The target was a bacterial TrkA C-terminal domain-containing protein, possibly a single domain of it.

Target sequence: ERVAADQLQVTISPRSQMHGVEVGELRLPRGASVSLVIRDGHTLVPEARTALRHGDDLVVVTPRKQREATERRLRQVSEVGRLAGWLDD

Starting minibinder: SELKEIAEALKEKFDKIIREVEEEAEEEEEDEEEAEEMIRELKYALAVLLLNLLAKNNGSKTFKFKLEVDDDEVTTLYKAALKLVESL

Modelled complex:
Amino acid sequence: ERVAADQLQVTISPRSQMHGVEVGELRLPRGASVSLVIRDGHTLVPEARTALRHGDDLVVVTPRKQREATERRLRQVSEVGRLAGWLDD
Amino acid sequence: SELKEIAEALKEKFDKIIREVEEEAEEEEEDEEEAEEMIRELKYALAVLLLNLLAKNNGSKTFKFKLEVDDDEVTTLYKAALKLVESL
Repeated sequence: ERVAADQLQVTISPRSQMHGVEVGELRLPRGASVSLVIRDGHTLVPEARTALRHGDDLVVVTPRKQREATERRLRQVSEVGRLAGWLDD
Repeated sequence: SELKEIAEALKEKFDKIIREVEEEAEEEEEDEEEAEEMIRELKYALAVLLLNLLAKNNGSKTFKFKLEVDDDEVTTLYKAALKLVESL
């Protein structure tokens, strides 16, 4: 049985509503996380209270079964911010 | 070193996520096979991230590795990646 996990790389564009959102507020599915943030040429391992900024590159790891939910969540937060899908700004 | 500090922080983050998966599966009496699969995938992902960090820091071109492993080989890969980090 082959083992793999999905890695997604997301750049936070100027139009993204993720600016100012803390990583913990993304509320990713179980097992998924923002594993690395690349900011201004430096790599950091974010904590739950780490706020995202325009220009960040996010390395998101997700179990395969959680990939669609993880992508949906990231898309929602990018569109409406920390209150994505269920709570407005 | 900065690389070692990043690698250790990443490992601690994954250890916490793995514990949370284990704890929630036990509390909700979820399928142990599903939890074990997620944990194997997380260990695989950590190993890949650590190897990528090492490749970038050694001046190597960054390659996307397609690494196919069987589920019984994940522990070996994971331990090898951790040993490389310890040597930093």

All structures and binding effects here were computed rather than measured, and may be mistaken.

Given F14T/V21W/D71R, the binder was predicted to bind far worse than the starting design. In the first helix, Phe14 had packed on target Ser35 and Val61, and Val21 on target Arg30, while Asp71 had paired backbones with target Glu1. The variant found no reliable pose, leaving the cause unclear.

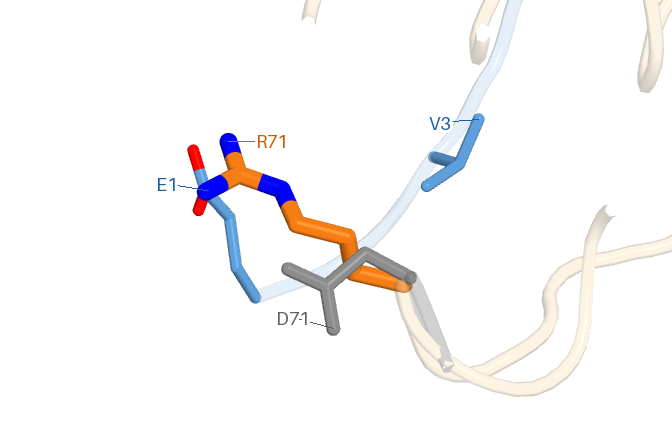
D71R laid onto the earlier pose near target Glu1 and Val3, with the old side chain gray, the new one orange and target residues blue. Dashes in these pictures mark polar contacts in a single prediction; a bond that most other predictions lack is treated as absent in the text.

The computed effect of E2D/V21I/E41I was strongly unfavorable, with no dependable pose. Glu41, in the binder's second helix, had formed a salt bridge and a hydrogen bond with target Arg64. Isoleucine's side chain can make neither, a plausible cause, though Val21 also changed again.

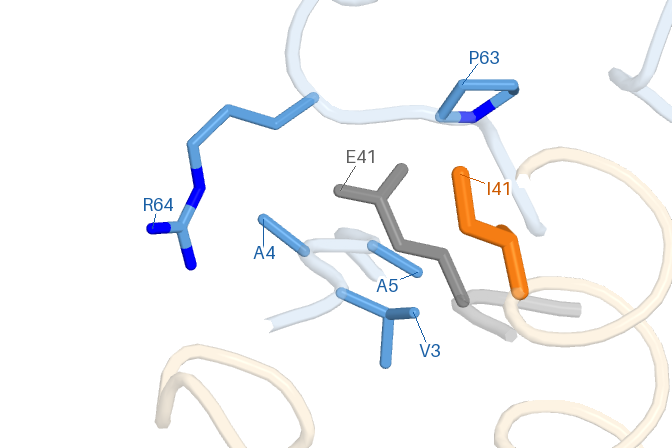
E41I with target Val3, Ala4, Ala5, Pro63 and Arg64.

Evaluated I17V/M38A/R40K/D71R. Predicted binding was far weaker than the starting design's, and placement was uncertain. Binder Ile17 had rested on target Gly31, and Met38 on target Arg30 and Pro63. Shortening both may have loosened the fit, but D71R had now appeared in two losing trials.

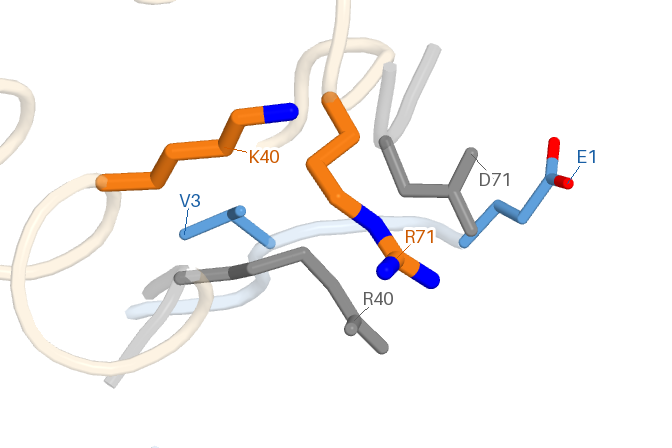
D71R and R40K near target Glu1 and Val3.

With K13H/Y44S/V48S/D71V, the binder was expected to bind better, and this became the best design so far. Binder Lys13 had hydrogen-bonded to the backbone of target Val34 and Pro46. His13 bonded to target Ser33 instead, still packing on Ser35 and Val45. Ser44 traded tyrosine's packing for a hydrogen bond to the backbone of target Val3. Val71 kept its backbone pairing and added nonpolar contact with that same valine. Any of these could have helped.

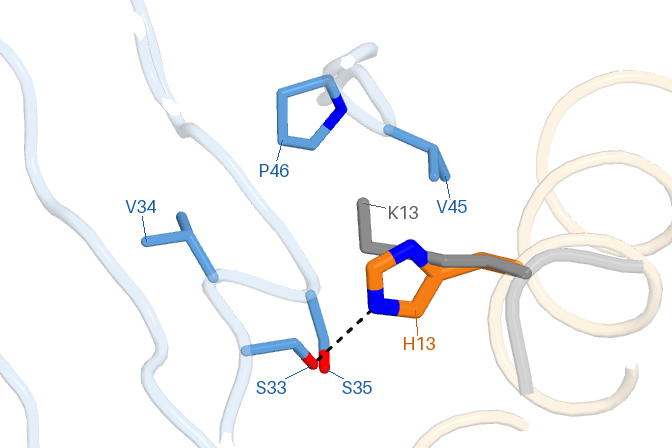
K13H with target Ser33, Val34, Ser35, Val45 and Pro46.

For L10M/K61L/L67W/V69D, the predicted effect was unfavorable. Binder Leu10 had touched target Ser35, Leu36 and Val45, whereas methionine kept only Leu36. In the binder's loop, Asp69 lost valine's backbone pairing with target Val3, and neither Leu61 nor Trp67 found a steady partner. The lost packing and pairing probably both mattered.

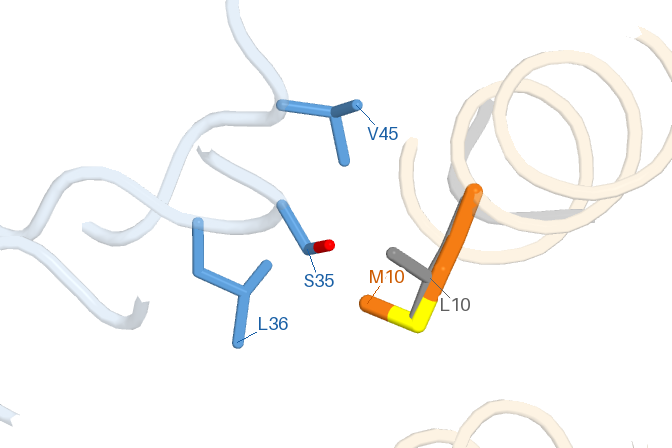
L10M with target Ser35, Leu36 and Val45.

Evaluated I6L/N52F/K64L. This binder was modelled to bind more strongly and replaced the best design so far. Leu6 reached target Leu44 as well as Thr43. Where Asn52 had no steady contact, phenylalanine packed on target Leu36 and Ile38. Leu64 settled on target Gln9 and Val59. Covering these largely nonpolar strand residues likely helped, though no edit was isolated.

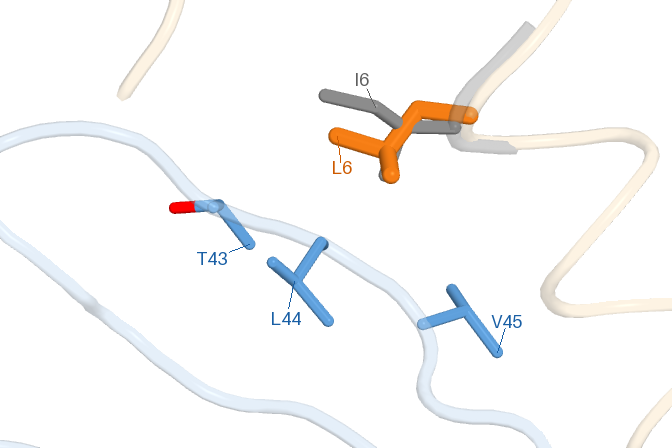
I6L with target Thr43, Leu44 and Val45.

Given E24A/R40Y/L53A/V69A, the binder was predicted to bind worse than the best design so far. Ala24 gave up the salt bridge to target Arg30, while Ala69 preserved the backbone pairing. Ala53 no longer reached target Leu36, and neighboring Phe52 lost target Ile38, suggesting that the hydrophobic patch had thinned.

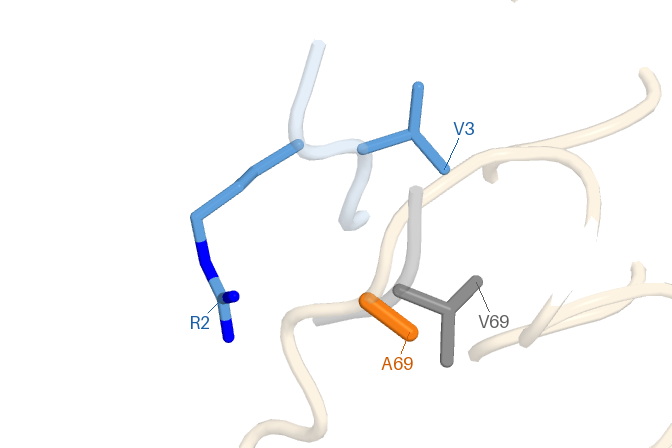
V69A beside target Arg2 and Val3.

The computed effect of F14L/I17F/M38G/L42F was strongly unfavorable, and no credible pose emerged. Binder Ile17 and Leu42 had both lain against target Gly31, where two aromatic rings may not fit. Glycine also removed Met38's packing and could have destabilized its helix.

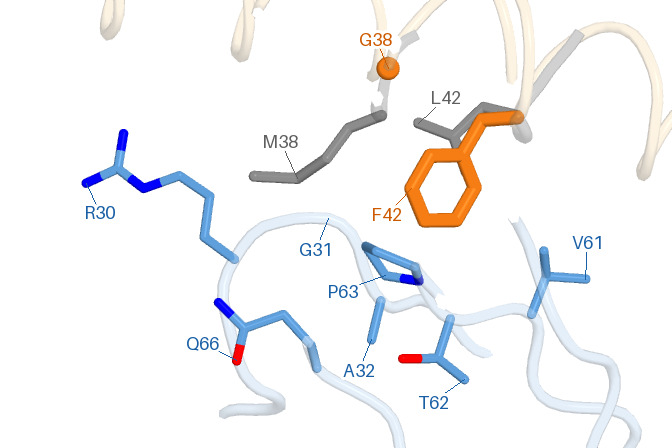
L42F and M38G near target Arg30, Gly31, Val61 and Pro63.

Evaluated R40A/F65L/K79E. Predicted binding was weaker than that of the best design so far. Binder Leu65 retained the backbone hydrogen bond to target Gln7, and the other two positions had little or no contact. Binder Glu41 and Val74 both lost their packing on target Val3, so the effect may have been indirect.

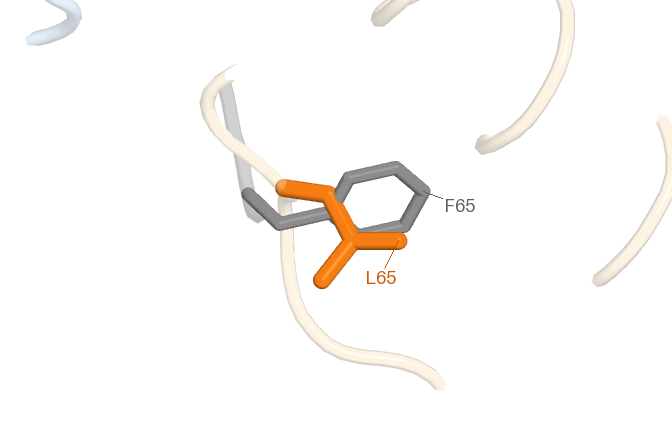
F65L, with no target residue close enough to draw.

With L6N/E24S/E37R/R40S, the binder was expected to bind much as before, and the edits were not kept. Asn6 exchanged packing for a hydrogen bond to the backbone of target Thr43. Ser24 replaced the salt bridge to target Arg30 with a hydrogen bond. Arg37 lost the bridge to target Lys65 but turned repulsion from target Glu1 into attraction. These trades apparently balanced.

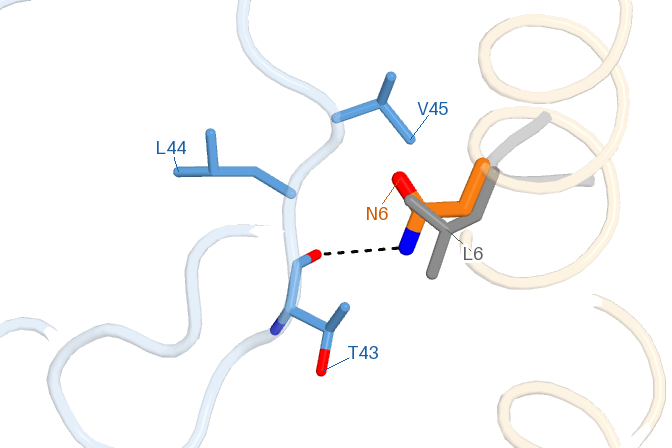
L6N with target Thr43, Leu44 and Val45.

A9K/L53V/K56R had essentially no predicted effect and was set aside. Binder Lys9 still packed on target Val45, and Val53, unlike alanine, still reached target Leu36. Arg56 gained packing on target Ile38 and a hydrogen bond to Thr43, perhaps offset by binder Phe65 losing its bond to target Gln7.

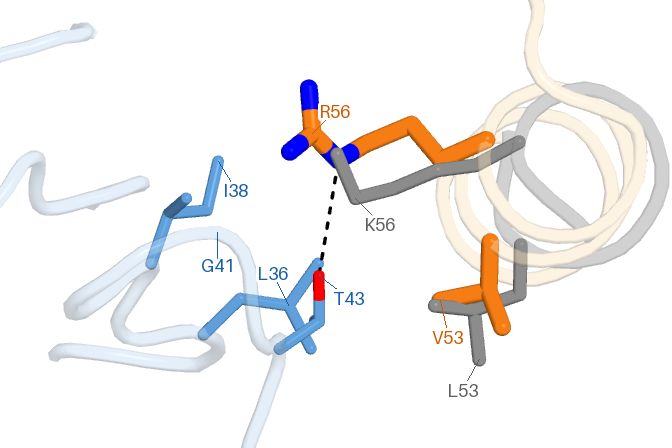
K56R and L53V near target Leu36, Ile38, Gly41 and Thr43.

Evaluated F14T/E68I/V71K. This binder was predicted to bind about as strongly as the best design so far, which stayed. Thr14 lost phenylalanine's contacts, Ile68 lost the salt bridge to target Arg64, and Lys71 kept the backbone pairing with target Glu1. The contacts did not explain this tolerance, which cast doubt on F14T as the culprit in the first trial.

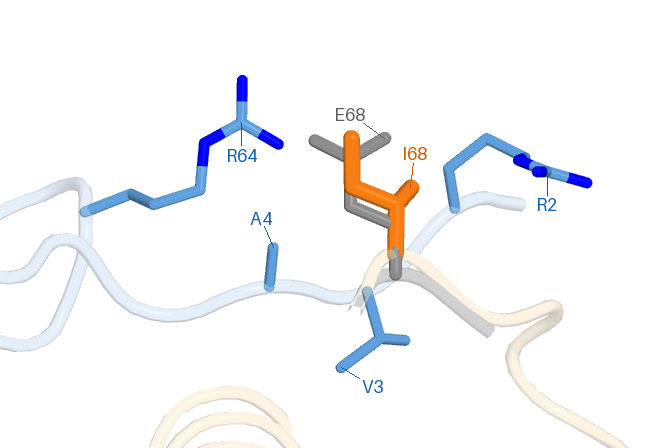
E68I with target Arg2, Val3, Ala4 and Arg64.

Given A9K/K56R/K66V/V74A, the binder was expected to bind worse. The first two edits had already been tolerated together, pointing toward the others. Binder Val66 touched target Gln7 but lost lysine's salt bridge to target Asp6, and Ala74 was too short to reach target Val3.

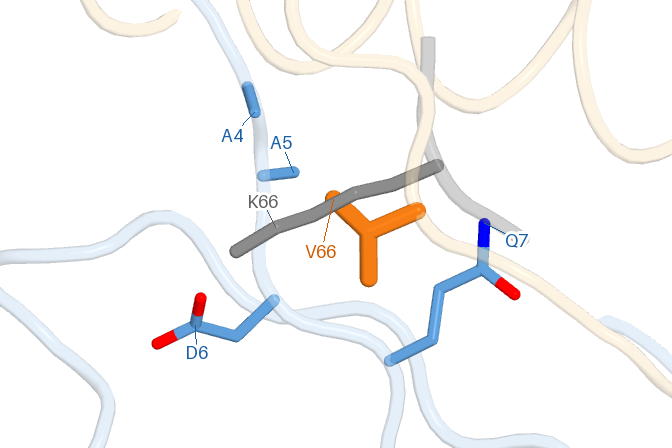
K66V with target Ala4, Ala5, Asp6 and Gln7.

The modelled effect of A9S/E68R/D70T was unfavorable. Ser9 stayed on target Val45, but the binder's loop lost both acidic partners for target Arg64 and Arg2, and Val71 lost its backbone pairing. Since isoleucine had been tolerated at position 68, the added positive charge or the loss of Asp70 seemed likelier causes than the missing glutamate alone.

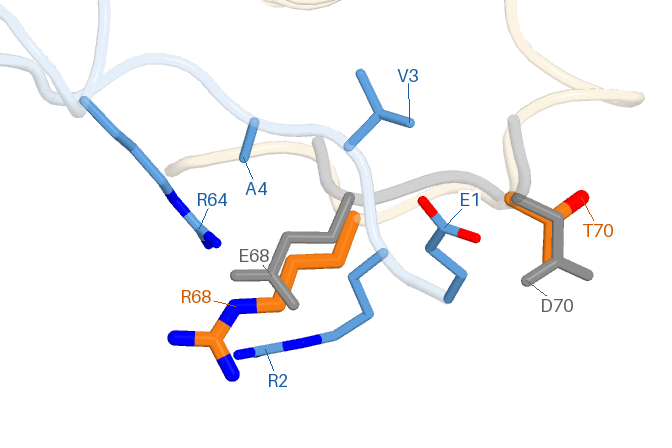
E68R and D70T near target Glu1, Arg2, Val3, Ala4 and Arg64.

Evaluated E28W/D31Q/R40M/A45Y. Predicted binding was far weaker than that of the best design so far. Binder Tyr45 gained contacts with target Ala5, Gln7 and Val61, and Gln31 bonded to target Arg30. However, binder His13 and Ser48 lost hydrogen bonds, and Glu41 stopped packing on target Arg64. The bulky tyrosine may have wedged the surfaces apart.

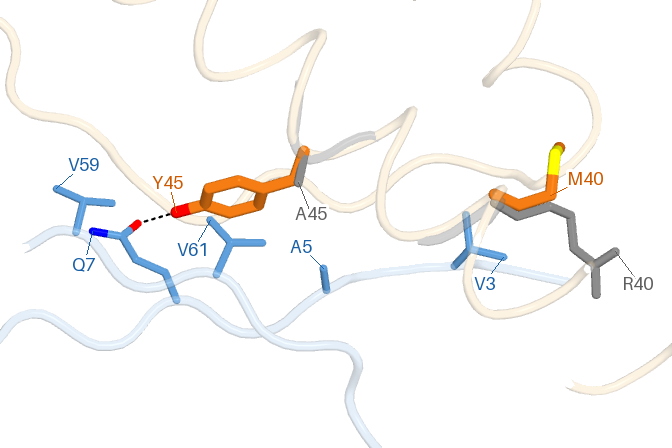
A45Y and R40M near target Val3, Ala5, Gln7, Val59 and Val61.

With M38R/E41D/F52I/E68M, the binder was expected to bind far worse and had no reliable pose. Arg38 would have brought positive charge toward target Arg30, and Asp41 may have been too short to reach the backbone of target Arg64. Replacing Phe52 also put the packing on target Leu36 and Ile38 at risk.

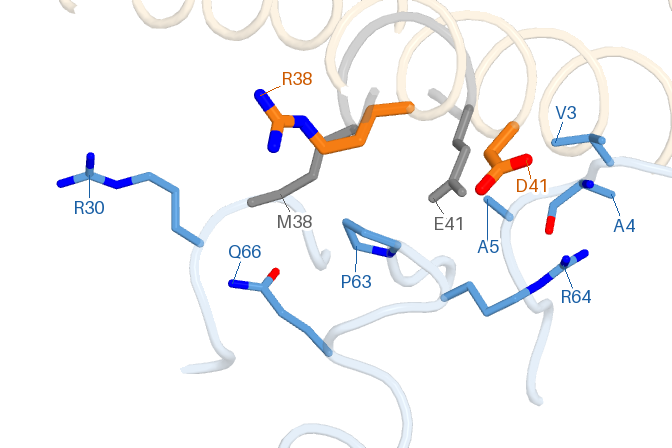
E41D and M38R near target Ala4, Arg30, Pro63 and Arg64.

For A9F/L10V/E24Q/E41A, the computed effect was strongly unfavorable, again without a trustworthy pose. Binder Ala9 and Leu10 had both touched target Val45, and Glu24 had paired with target Arg30. Alanine could not reproduce Glu41's reach across target Val3, Ala4, Ala5 and Arg64, making that edit a leading suspect.

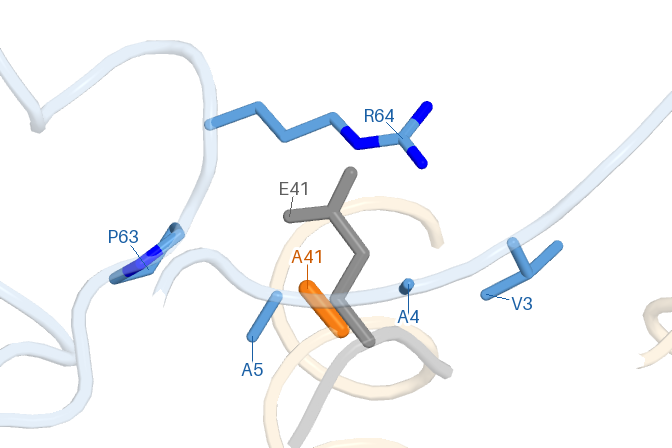
E41A laid onto the earlier pose near target Val3, Ala4, Ala5, Pro63 and Arg64.

Evaluated E28P/E41Q/L49V/K56E. This binder was predicted to bind about as strongly as the best design so far and was not adopted. Val49 still packed on target Leu36. Gln41 kept most of glutamate's packing and its hydrogen bond to the backbone of target Arg64, suggesting that length and hydrogen bonding mattered more there than charge.

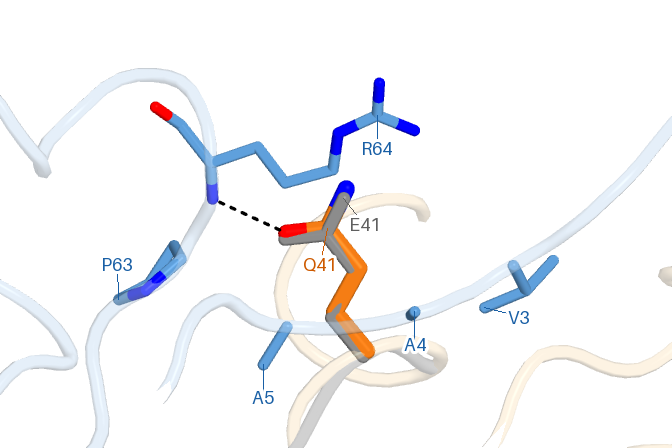
E41Q with target Val3, Ala4, Ala5, Pro63 and Arg64.

The overall best design carried I6L/K13H/Y44S/V48S/N52F/K64L/D71V. It had a confidently modelled interface and was predicted to bind far better than the starting design.

Final sequence: SELKELAEALKEHFDKIIREVEEEAEEEEEDEEEAEEMIRELKSALASLLLFLLAKNNGSKTFLFKLEVDVDEVTTLYKAALKLVESL

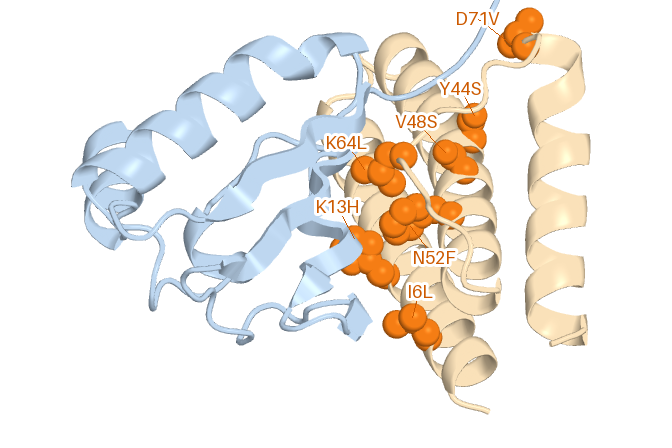
The final complex, with the target pale blue, the binder pale orange and side chains changed from the start as orange spheres.

The predictions favored nonpolar cover for the target's strands, with binder Leu49, Phe52 and Leu53 on target Leu36, and binder Leu64 on target Val59. Valine was tolerated at binder positions 49 and 53. They also favored binder His13 bonding to target Ser33 and Ser35, and a long polar residue, glutamate or glutamine, at binder position 41. Along the target's N-terminal segment, the preferred binder paired backbones through positions 69 and 71, covered target Val3 with valines, and set Lys66 and Asp70 against target Asp6 and Arg2.

Because edits always came in groups, the cautions remained inferences. Every trial that replaced binder Ile17, Val21 or Met38, all facing the target's Arg30–Gly31 loop, was predicted to bind far worse. The predictions also argued against bulky aromatics at binder positions 42 and 45, short or nonpolar residues at 41, and positive charge facing the target's arginines.